How does an antibody grip a surface where positive and negative side chains lie close together, among exposed backbone groups and nonpolar patches? Each polar group it buries gives up contact with water and needs a suitable partner in return. This is the problem posed by a site on a bacterial protein, the transcriptional modulator of MazE/toxin MazF.

Target sequence: MKRGDVVLAFYPFSSGIGGSRRPALVVQSDFYNDKLANVVIAQITTTAKNAHDRANIPISIGTPLGRQSGLLHDSVVSCINLATIHGGRIDRIIGCLSPDLMKSVDAGLRIALSL

Starting antibody Fv: VH: QVQLQESGPGLVKPSETLSLTCTVSGGSISNYKDYWGWIRQPPGKGLEWIGSIHSNLPPFYNPSLKSRVTISVDTSKNQFSLKMNSMTAADTAVYYCARSTQRRLPASGRRLVRVFDYWGQGTLVTVSS VL: QSALTQPPSVSGAPGQRVAISCTGSSAVINGVDPVHWYQQLPRTAPKLLIYGNSDRPSGVPDRFSGSQSGTSASLVITGLQPEDEADYFCQSSYIYSTYKVFGTGTKVTVL

Backbone model:
């Protein structure tokens, strides 16, 4: 898997036996993707808590670039909601974000982490 | 080259617990990409997924069976196991173990899907007095 | 019963074309969760036949093809051969779930 991949993953925030798959964005550098069993992801949701937050990056599936993500619905990358998950929690890669969308994600991550 | 072999009793009495083991050879059960699954098939009927497990994570189960199923891994023996409580005649079936692995879709280059690519030969379990 | 419905049987003469449908809701057949197909020859374990809606593993003849549109998937066998007599199962997952679902199964008979 590579940075910018959109995955379906078994989130660590699910409690109990049995789980759900949810979309997530791989934001870990490819240097570490090649070396580590764990991966850093950003949460993808269909609802943004604050639409004006620059750390929330919209993905519109009404465009060819947004459809490249493999998402079924208009969605938001939440750059403040980061998690480190075991790579075994990644079930599938359903698509990827365009370089332009990833530049927006990079900007959102810098805002979220004060970099 | 991965091979799977089911082992366990072929006959179980009603209300007792089924215990099956799948031995994996030609590959490691600890491979981080792979899940290990149990699927059953009543005679003359279709396939029913029971559950799957990753060596480092909790199992997940078919909701209709969840209350009576436990799947576990023994990495030292390169095996995974199925226990199913409260067996009835309706549980008579061939039980398969299978590997669930990622495959790349050629056209996309980046998309990965998950399939059951290697199956054991199956073991018939009959529930009878 | 199953969330993925297939016809119980289809038949054809050698050389003919047969098609097997697999129908569900958008929760199990959609653009994100692809449909896979398994062939089960008599008294054997299932074997992966088609994955990702339409891709063939190495060793599967090109007379087997798959497609998905809307909430339906299809397996097509052209140039039907006697050795194609088997049960065929589609398989998918619920979109946001760990639950794996097999179709009801279709017996293909070669006349």
């Amino acid at each position: 898997m590579k940075r910018g991949d959109v995955v379906l993953a078994f989130y660590p925030f699910s409690s109990g036996i049995g789980g759900s798959r949810r979309p997530a964005l791989v934001v870990q550098s490819d240097f570490y993707n090649d070396k580590l069993a764990n991966v850093v992801i950003a949460q993808i949701t269909t609802t943004a808590k604050n639409a004006h937050d620059r750390a929330n990056i919209p993905i519109s599936i009404g465009t060819p670039l947004g459809r490249q993500s493999g998402l079924l619905h208009d969605s938001v990358v939440s750059c403040i909601n980061l998690a480190t998950i075991h790579g075994g929690r990644i079930d599938r890669i359903i698509g990827c974000l365009s370089p332009d969308l990833m530049k927006s994600v990079d900007a959102g991550l810098r805002i979220a982490l004060s970099l | 080259q991965v091979q799977l072999q089911e082992s366990g009793p072929g006959l179980v009495k009603p209300s007792e617990t089924l215990s099956l083991t799948c031995t994996v050879s030609g590959g490691s059960i600890s491979n981080y990409k792979d899940y290990w699954g149990w699927i059953r098939q009543p005679p003359g009927k279709g396939l029913e997924w029971i559950g799957s497990i990753h060596s480092n994570l909790p199992p997940f189960y078919n909701p209709s069976l969840k209350s009576r199923v436990t799947i576990s891994v023994d990495t030292s023996k390169n095996q995974f196991s199925l226990k199913m409580n409260s067996m009835t005649a309706a549980d008579t079936a061939v039980y398969y173990c299978a590997r669930s692995t990622q495959r790349r879709l050629p056209a996309s280059g980046r998309r990965l899907v998950r399939v059951f690519d290697y199956w054991g030969q199956g073991t018939l379990v009959t529930v009878s007095s | 019963q199953s969330a993925l419905t297939q016809p119980p049987s289809v038949s054809g003469a050698p050389g003919q074309r047969v098609a097997i449908s697999c129908t569900g809701s958008s929760a199990v057949i959609n653009g994100v969760d692809p449909v896979h197909w398994y062939q089960q020859l008599p008294r054997t374990a299932p074997k992966l036949l088609i994955y990702g809606n339409s891709d063939r593993p190495s060793g599967v003849p090109d007379r087997f093809s798959g497609s998905q549109s809307g909430t339906s998937a299809s397996l097509v066998i052209t140039g039907l051969q006697p050795e194609d007599e088997a049960d065929y199962f589609c398989q998918s997952s619920y979109i946001y779930s760990t639950y794996k679902v097999f179709g009801t199964g279709t017996k293909v008979t070669v006349l």

Every structure and outcome here is a computed prediction, and none rests on a binding measurement. Binder residues carry H: for the heavy chain or L: for the light chain, while target residues have no prefix. Numbering runs sequentially along each chain, and the CDRs are the antibody's binding loops. Each candidate makes two swaps in the best design so far and is compared with it.

What happens with H:p.Phe60Leu + L:p.Gly31Lys, in CDR-H2 and CDR-L1?

Prediction: The candidate ranks higher, and both swaps are carried forward. Leucine rests against the target's Phe10, as phenylalanine did, so that contact does not require a ring. Lysine, like the glycine before it, only grazes Leu72. These nearly unchanged contacts do not explain the gain.

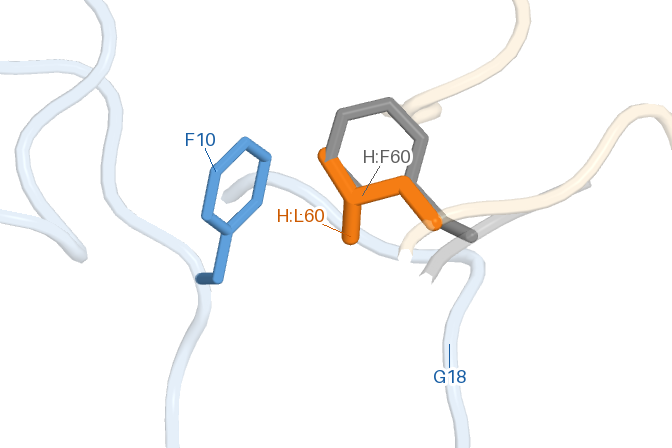
H:p.Phe60Leu is shown with the old side chain in gray, the new one in orange, and target Phe10 and Gly18 in blue. The close-ups each come from a single predicted structure, whose polar contacts are dashed; the description keeps to bonds found in a majority of the models.

How does the design fare with H:p.Arg114Gln + L:p.Lys31Tyr, in CDR-H3 and CDR-L1?

Prediction: It ranks far lower, and neither swap stays. Beforehand, H:Arg114 forms a salt bridge with Asp91, while L:Lys31 brushes Leu72. Neutral glutamine cannot supply that charge pairing, which is a plausible cause. However, the new complex cannot be modelled reliably, so its contacts are unknown.

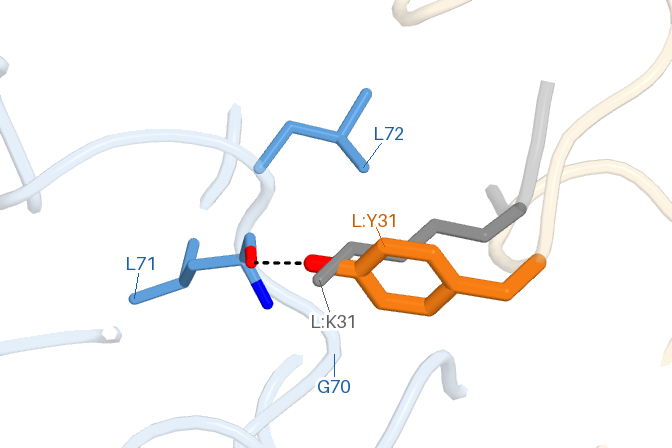
L:p.Lys31Tyr is shown with target Gly70, Leu71 and Leu72.

What comes of placing histidines in CDR-H2 and CDR-L3 with H:p.Asn56His + L:p.Tyr96His?

Prediction: This pair ranks far lower and is dropped. H:His56 settles against His86, which asparagine scarcely reached. L:His96 keeps the backbone hydrogen bond with Arg21 but loses tyrosine's packing on Pro23. Elsewhere, H:Gln102 loses its bonds to the backbone of Ile90 and Asp91. Tyrosine rings sit well against proline, so the smaller, more polar histidine may account for part of the cost.

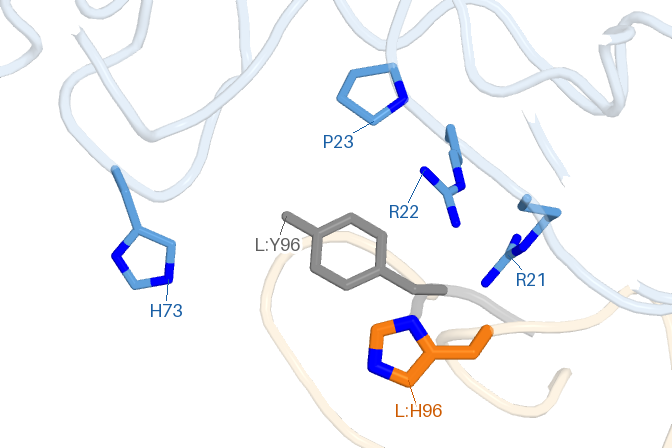
L:p.Tyr96His appears beside target Arg21, Arg22, Pro23 and His73.

Where does L:p.Ser97Tyr + L:p.Lys100Arg, both in CDR-L3, leave the design?

Prediction: It ranks far lower, so the best design so far stands. Tyrosine loses serine's backbone hydrogen bond to Arg21 and merely skims that residue and Gly19. L:Arg100 forms a salt bridge with Asp91, which lysine hardly contacted, but also approaches the positive Arg92. H:Gln102 again loses its bonds to the target backbone. Repulsion and lost hydrogen bonds may outweigh the new bridge.

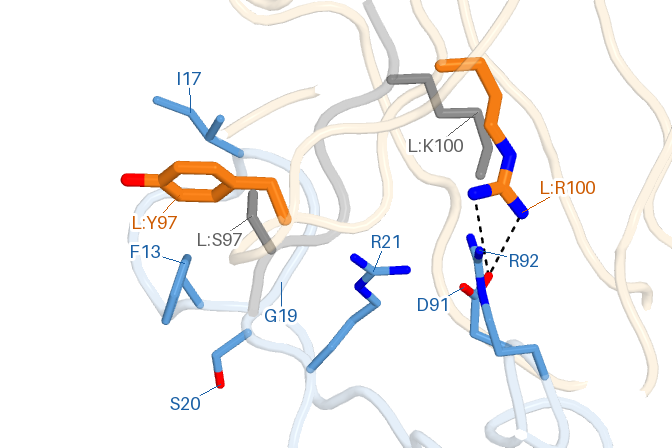
L:p.Ser97Tyr + L:p.Lys100Arg is drawn with target Gly19, Arg21, Asp91 and Arg92.

What is the effect of H:p.Leu112Thr + L:p.Asp33Ser, in CDR-H3 and CDR-L1?

Prediction: The result ranks higher and becomes the best design so far. Threonine preserves leucine's packing and backbone pairing with Ile93, on a target strand, and its hydroxyl adds a hydrogen bond to that backbone. H:Arg114 also gains bonds to the backbone of Ile90 and Asp91. Serine gives up aspartate's salt bridges with Arg21 and Arg92. The added hydrogen bonds may compensate, though neither swap can be credited alone.

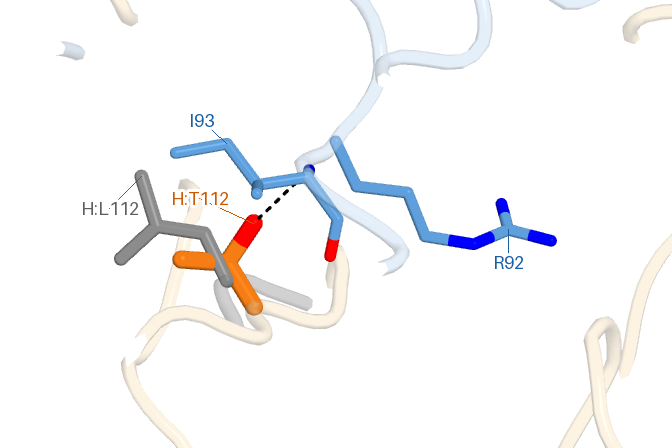
H:p.Leu112Thr is shown alongside target Arg92 and Ile93.

How does H:p.Tyr35Arg + L:p.Ser93Phe, in CDR-H1 and CDR-L3, compare?

Prediction: It ranks about level and is not adopted. Arginine keeps tyrosine's hydrogen bond to the Gly88 backbone and reaches that of Ile90, while H:Gln102 and H:Arg114 lose their bonds there. Phenylalanine exchanges serine's hydrogen bond to Arg21 for packing against Arg92. The gains and losses appear to cancel.

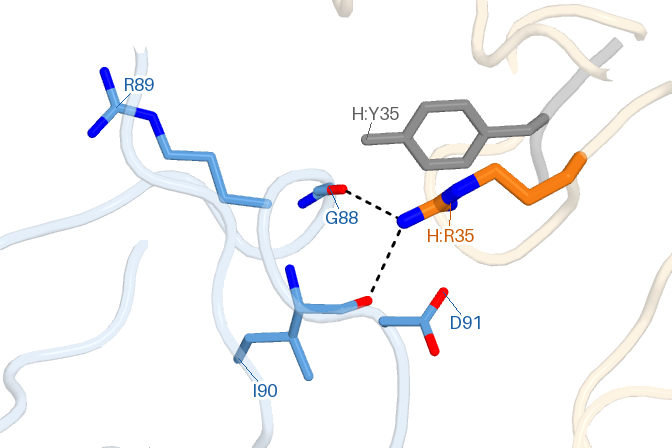
H:p.Tyr35Arg appears with target Gly88, Arg89, Ile90 and Asp91.

What follows from H:p.Leu57Ile + L:p.Thr98Ser, in CDR-H2 and CDR-L3?

Prediction: The ranking is essentially unchanged, and the earlier residues remain. Isoleucine retains leucine's contact with Arg89 but leaves Gly88. Serine, lacking threonine's methyl group, stays against Arg21, loses Phe10 and gains a hydrogen bond to Asp91. This looks like an even trade of packing for polar contact.

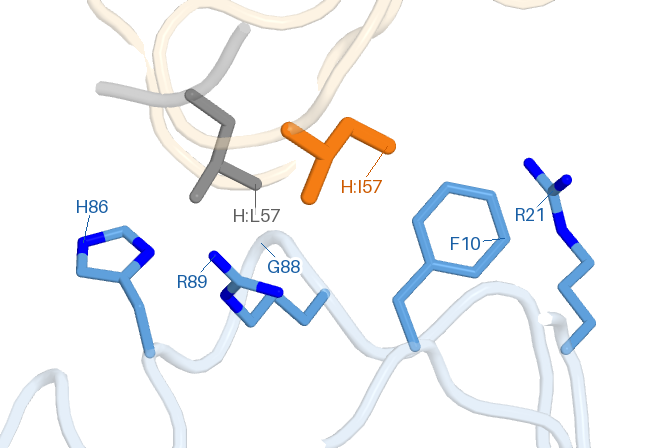
H:p.Leu57Ile is drawn near target His86, Gly88 and Arg89.

What happens when CDR-L3 receives L:p.Ser93Lys + L:p.Ile95Tyr?

Prediction: The candidate ranks lower and is set aside. Tyrosine extends isoleucine's Leu72 contact to Gly70 and Ile94, and adds hydrogen bonds with Gly70 and Arg92. Lysine, however, loses serine's bond to Arg21 and puts a positive charge near Arg92, while L:Tyr94 also lets go of Arg21. Charge repulsion may outweigh the broader packing.

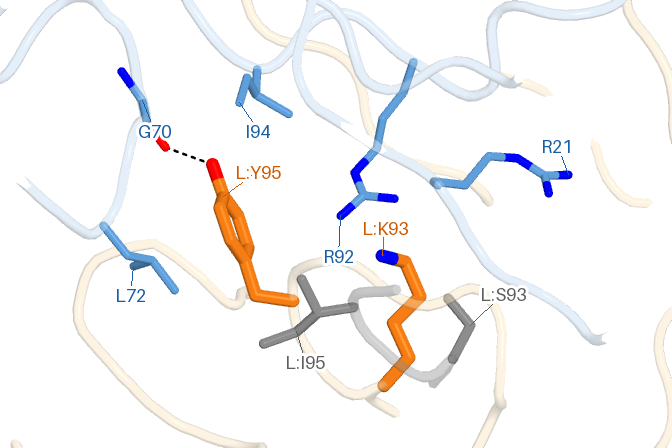
L:p.Ser93Lys + L:p.Ile95Tyr is shown with target Arg21, Gly70, Leu72, Arg92 and Ile94.

Where does H:p.Tyr35Asn + H:p.Thr112Val, in CDR-H1 and CDR-H3, land?

Prediction: It ranks far lower, and both swaps are discarded. The shorter asparagine loses tyrosine's bond to the Gly88 backbone and finds no lasting contact. Valine resembles threonine in shape and keeps the packing and backbone pairing with Ile93, but has no hydroxyl for the additional bond. Both swaps remove a partner from the target's backbone, and either could be responsible.

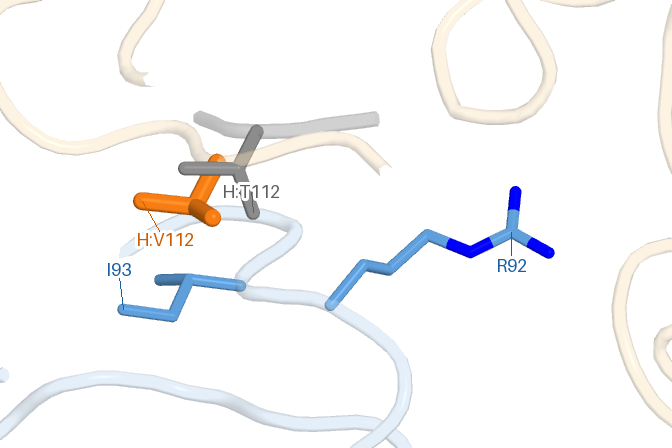
H:p.Thr112Val appears beside target Arg92 and Ile93.

How does the design respond to aromatic rings in CDR-H2 and CDR-L1, through H:p.Leu57Phe + L:p.Ser33Tyr?

Prediction: This version ranks lower and is not kept. Phenylalanine adds His86 to leucine's contacts with Gly88 and Arg89. Tyrosine lies against Leu8, Leu72 and Arg92, where serine only brushed Arg92. Neighbouring L:Val32 loses its backbone hydrogen bond to Arg92, so the bulk may disturb the loop, although the contacts give no clear explanation.

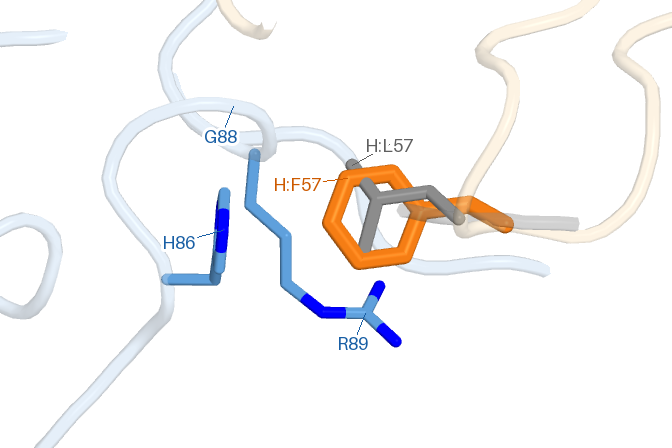
H:p.Leu57Phe is shown with target His86, Gly88 and Arg89.

What does L:p.Val32Leu + L:p.Ser93Lys do in CDR-L1 and CDR-L3?

Prediction: The pair ranks far lower, leaving the best design so far in place. Leucine reproduces valine's contacts with Leu72, Ile94 and Arg92. Lysine trades serine's Arg21 bond for a salt bridge with Asp91, but again sits near Arg92, and H:Arg114 loses its own bridge to Asp91. Both candidates containing L:Lys93 fall, which suggests that positive charge suits this position poorly.

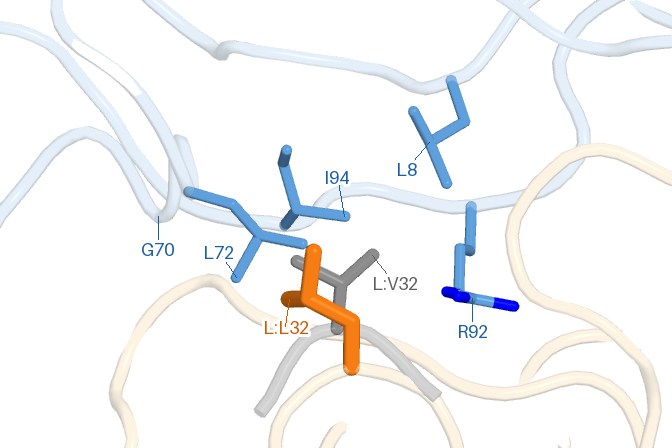
L:p.Val32Leu is drawn among target Leu8, Leu72, Arg92 and Ile94.

What results from adding opposite charges to CDR-L1 and CDR-L3 with L:p.Ser33Arg + L:p.Ser97Asp?

Prediction: The design ranks lower, and both serines stay. Arginine rests on Leu72 instead of grazing Arg92, and aspartate replaces a backbone bond to Arg21 with a salt bridge to Arg92. The binder also shifts on the target, with H:Tyr35 moving from Gly88 to Arg21 and Asp91, and H:Leu57 losing Gly88. The rearrangement may cost more than the bridge returns.

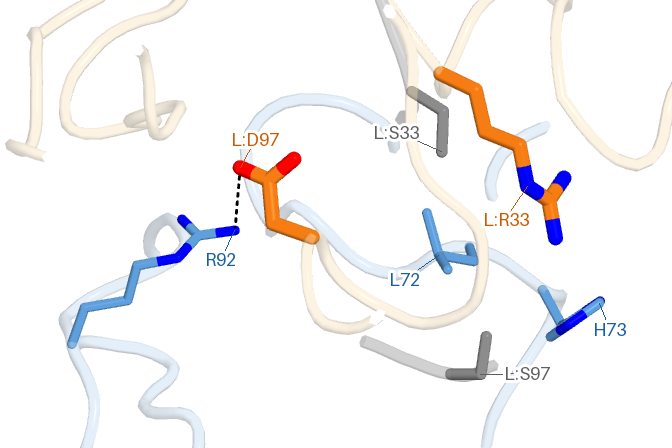
L:p.Ser33Arg + L:p.Ser97Asp is shown with target Leu72, His73 and Arg92, the old binder overlaid on the new pose.

How does L:p.Ser93Asp + L:p.Ile95Thr, both in CDR-L3, turn out?

Prediction: It ranks higher, and both swaps join the best design so far. Where serine hydrogen-bonded to Arg21, aspartate forms salt bridges with Arg21 and Arg92, despite lying near the negative Asp91. Threonine gives up isoleucine's packing on Leu72 and bonds to Arg21 through its backbone, while L:Asn30 takes up contact with Leu72. Given the lysine results, charge complementarity is a likely contributor, though its share is not isolated.

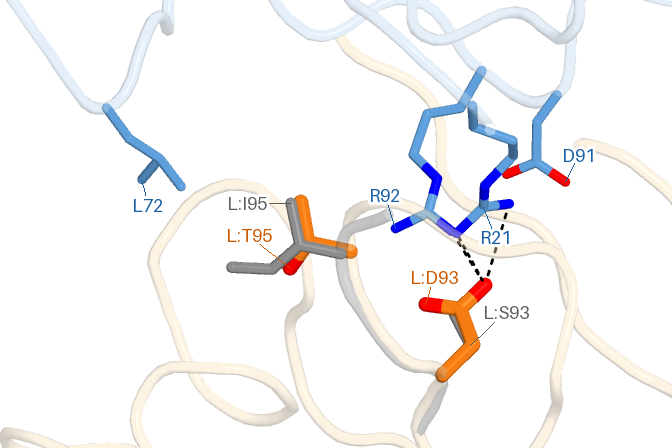
L:p.Ser93Asp + L:p.Ile95Thr appears with target Arg21, Leu72, Asp91 and Arg92.

What happens with isoleucines in CDR-H1 and CDR-H3, from H:p.Tyr32Ile + H:p.Arg111Ile?

Prediction: The candidate ranks about the same and is not carried forward. H:Ile32 still covers Ala37, His86 and Gly87, without tyrosine's hydrogen bond to the Ala37 backbone. H:Ile111 leans on Ile94 as arginine did. Elsewhere, H:Thr112 gains a backbone bond to Arg92, while L:Asp93 loses its bridge there. Both swapped positions may serve mainly for packing.

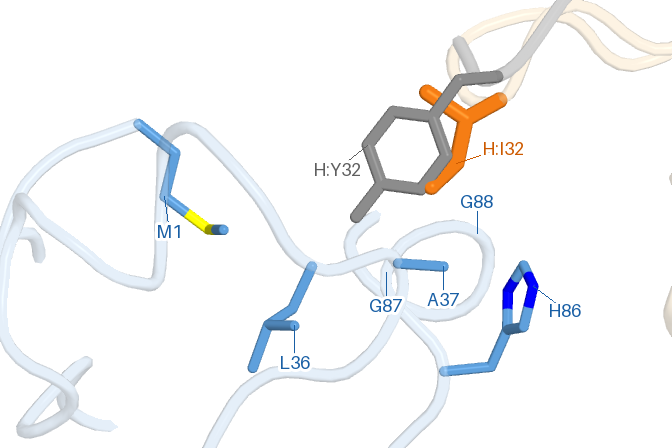
H:p.Tyr32Ile is drawn near target Ala37, His86 and Gly87.

The overall best design carries H:p.Phe60Leu + H:p.Leu112Thr + L:p.Gly31Lys + L:p.Asp33Ser + L:p.Ser93Asp + L:p.Ile95Thr. It ranks far higher than the start, and its interface is predicted with confidence.

Final sequence: VH: QVQLQESGPGLVKPSETLSLTCTVSGGSISNYKDYWGWIRQPPGKGLEWIGSIHSNLPPLYNPSLKSRVTISVDTSKNQFSLKMNSMTAADTAVYYCARSTQRRLPASGRRTVRVFDYWGQGTLVTVSS VL: QSALTQPPSVSGAPGQRVAISCTGSSAVINKVSPVHWYQQLPRTAPKLLIYGNSDRPSGVPDRFSGSQSGTSASLVITGLQPEDEADYFCQSDYTYSTYKVFGTGTKVTVL

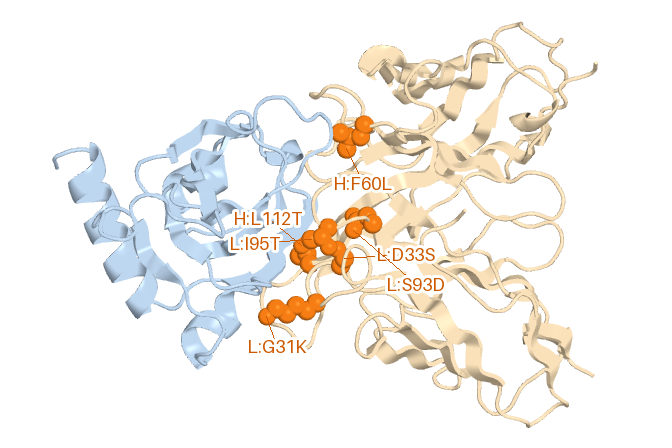
The whole final complex shows the target in pale blue and the binder in pale orange, with side chains that differ from the start as orange spheres.

What does this target want from a binder? In the heavy chain, the predictions favor partners for the target's exposed backbone: a small hydroxyl-bearing H:Thr112 at Ile93, a long hydrogen-bond donor such as H:Tyr35 at Gly88, and H:Gln102 at Ile90. Positive H:Arg114 and H:Arg110 pair with Asp91 and Asp5.

In the light chain, they favor negative L:Asp93 by Arg21 and Arg92, a small L:Ser33, nonpolar L:Val32 against Leu72 and Ile94, and the ring of L:Tyr96 on Pro23, with the CDR-L3 backbone holding Arg21.

Since swaps come in pairs, these preferences remain inferences. The predictions argue against positive charge beside Arg92, bulk in place of L:Ser33, and extra packing or salt bridges bought at the expense of backbone hydrogen bonds.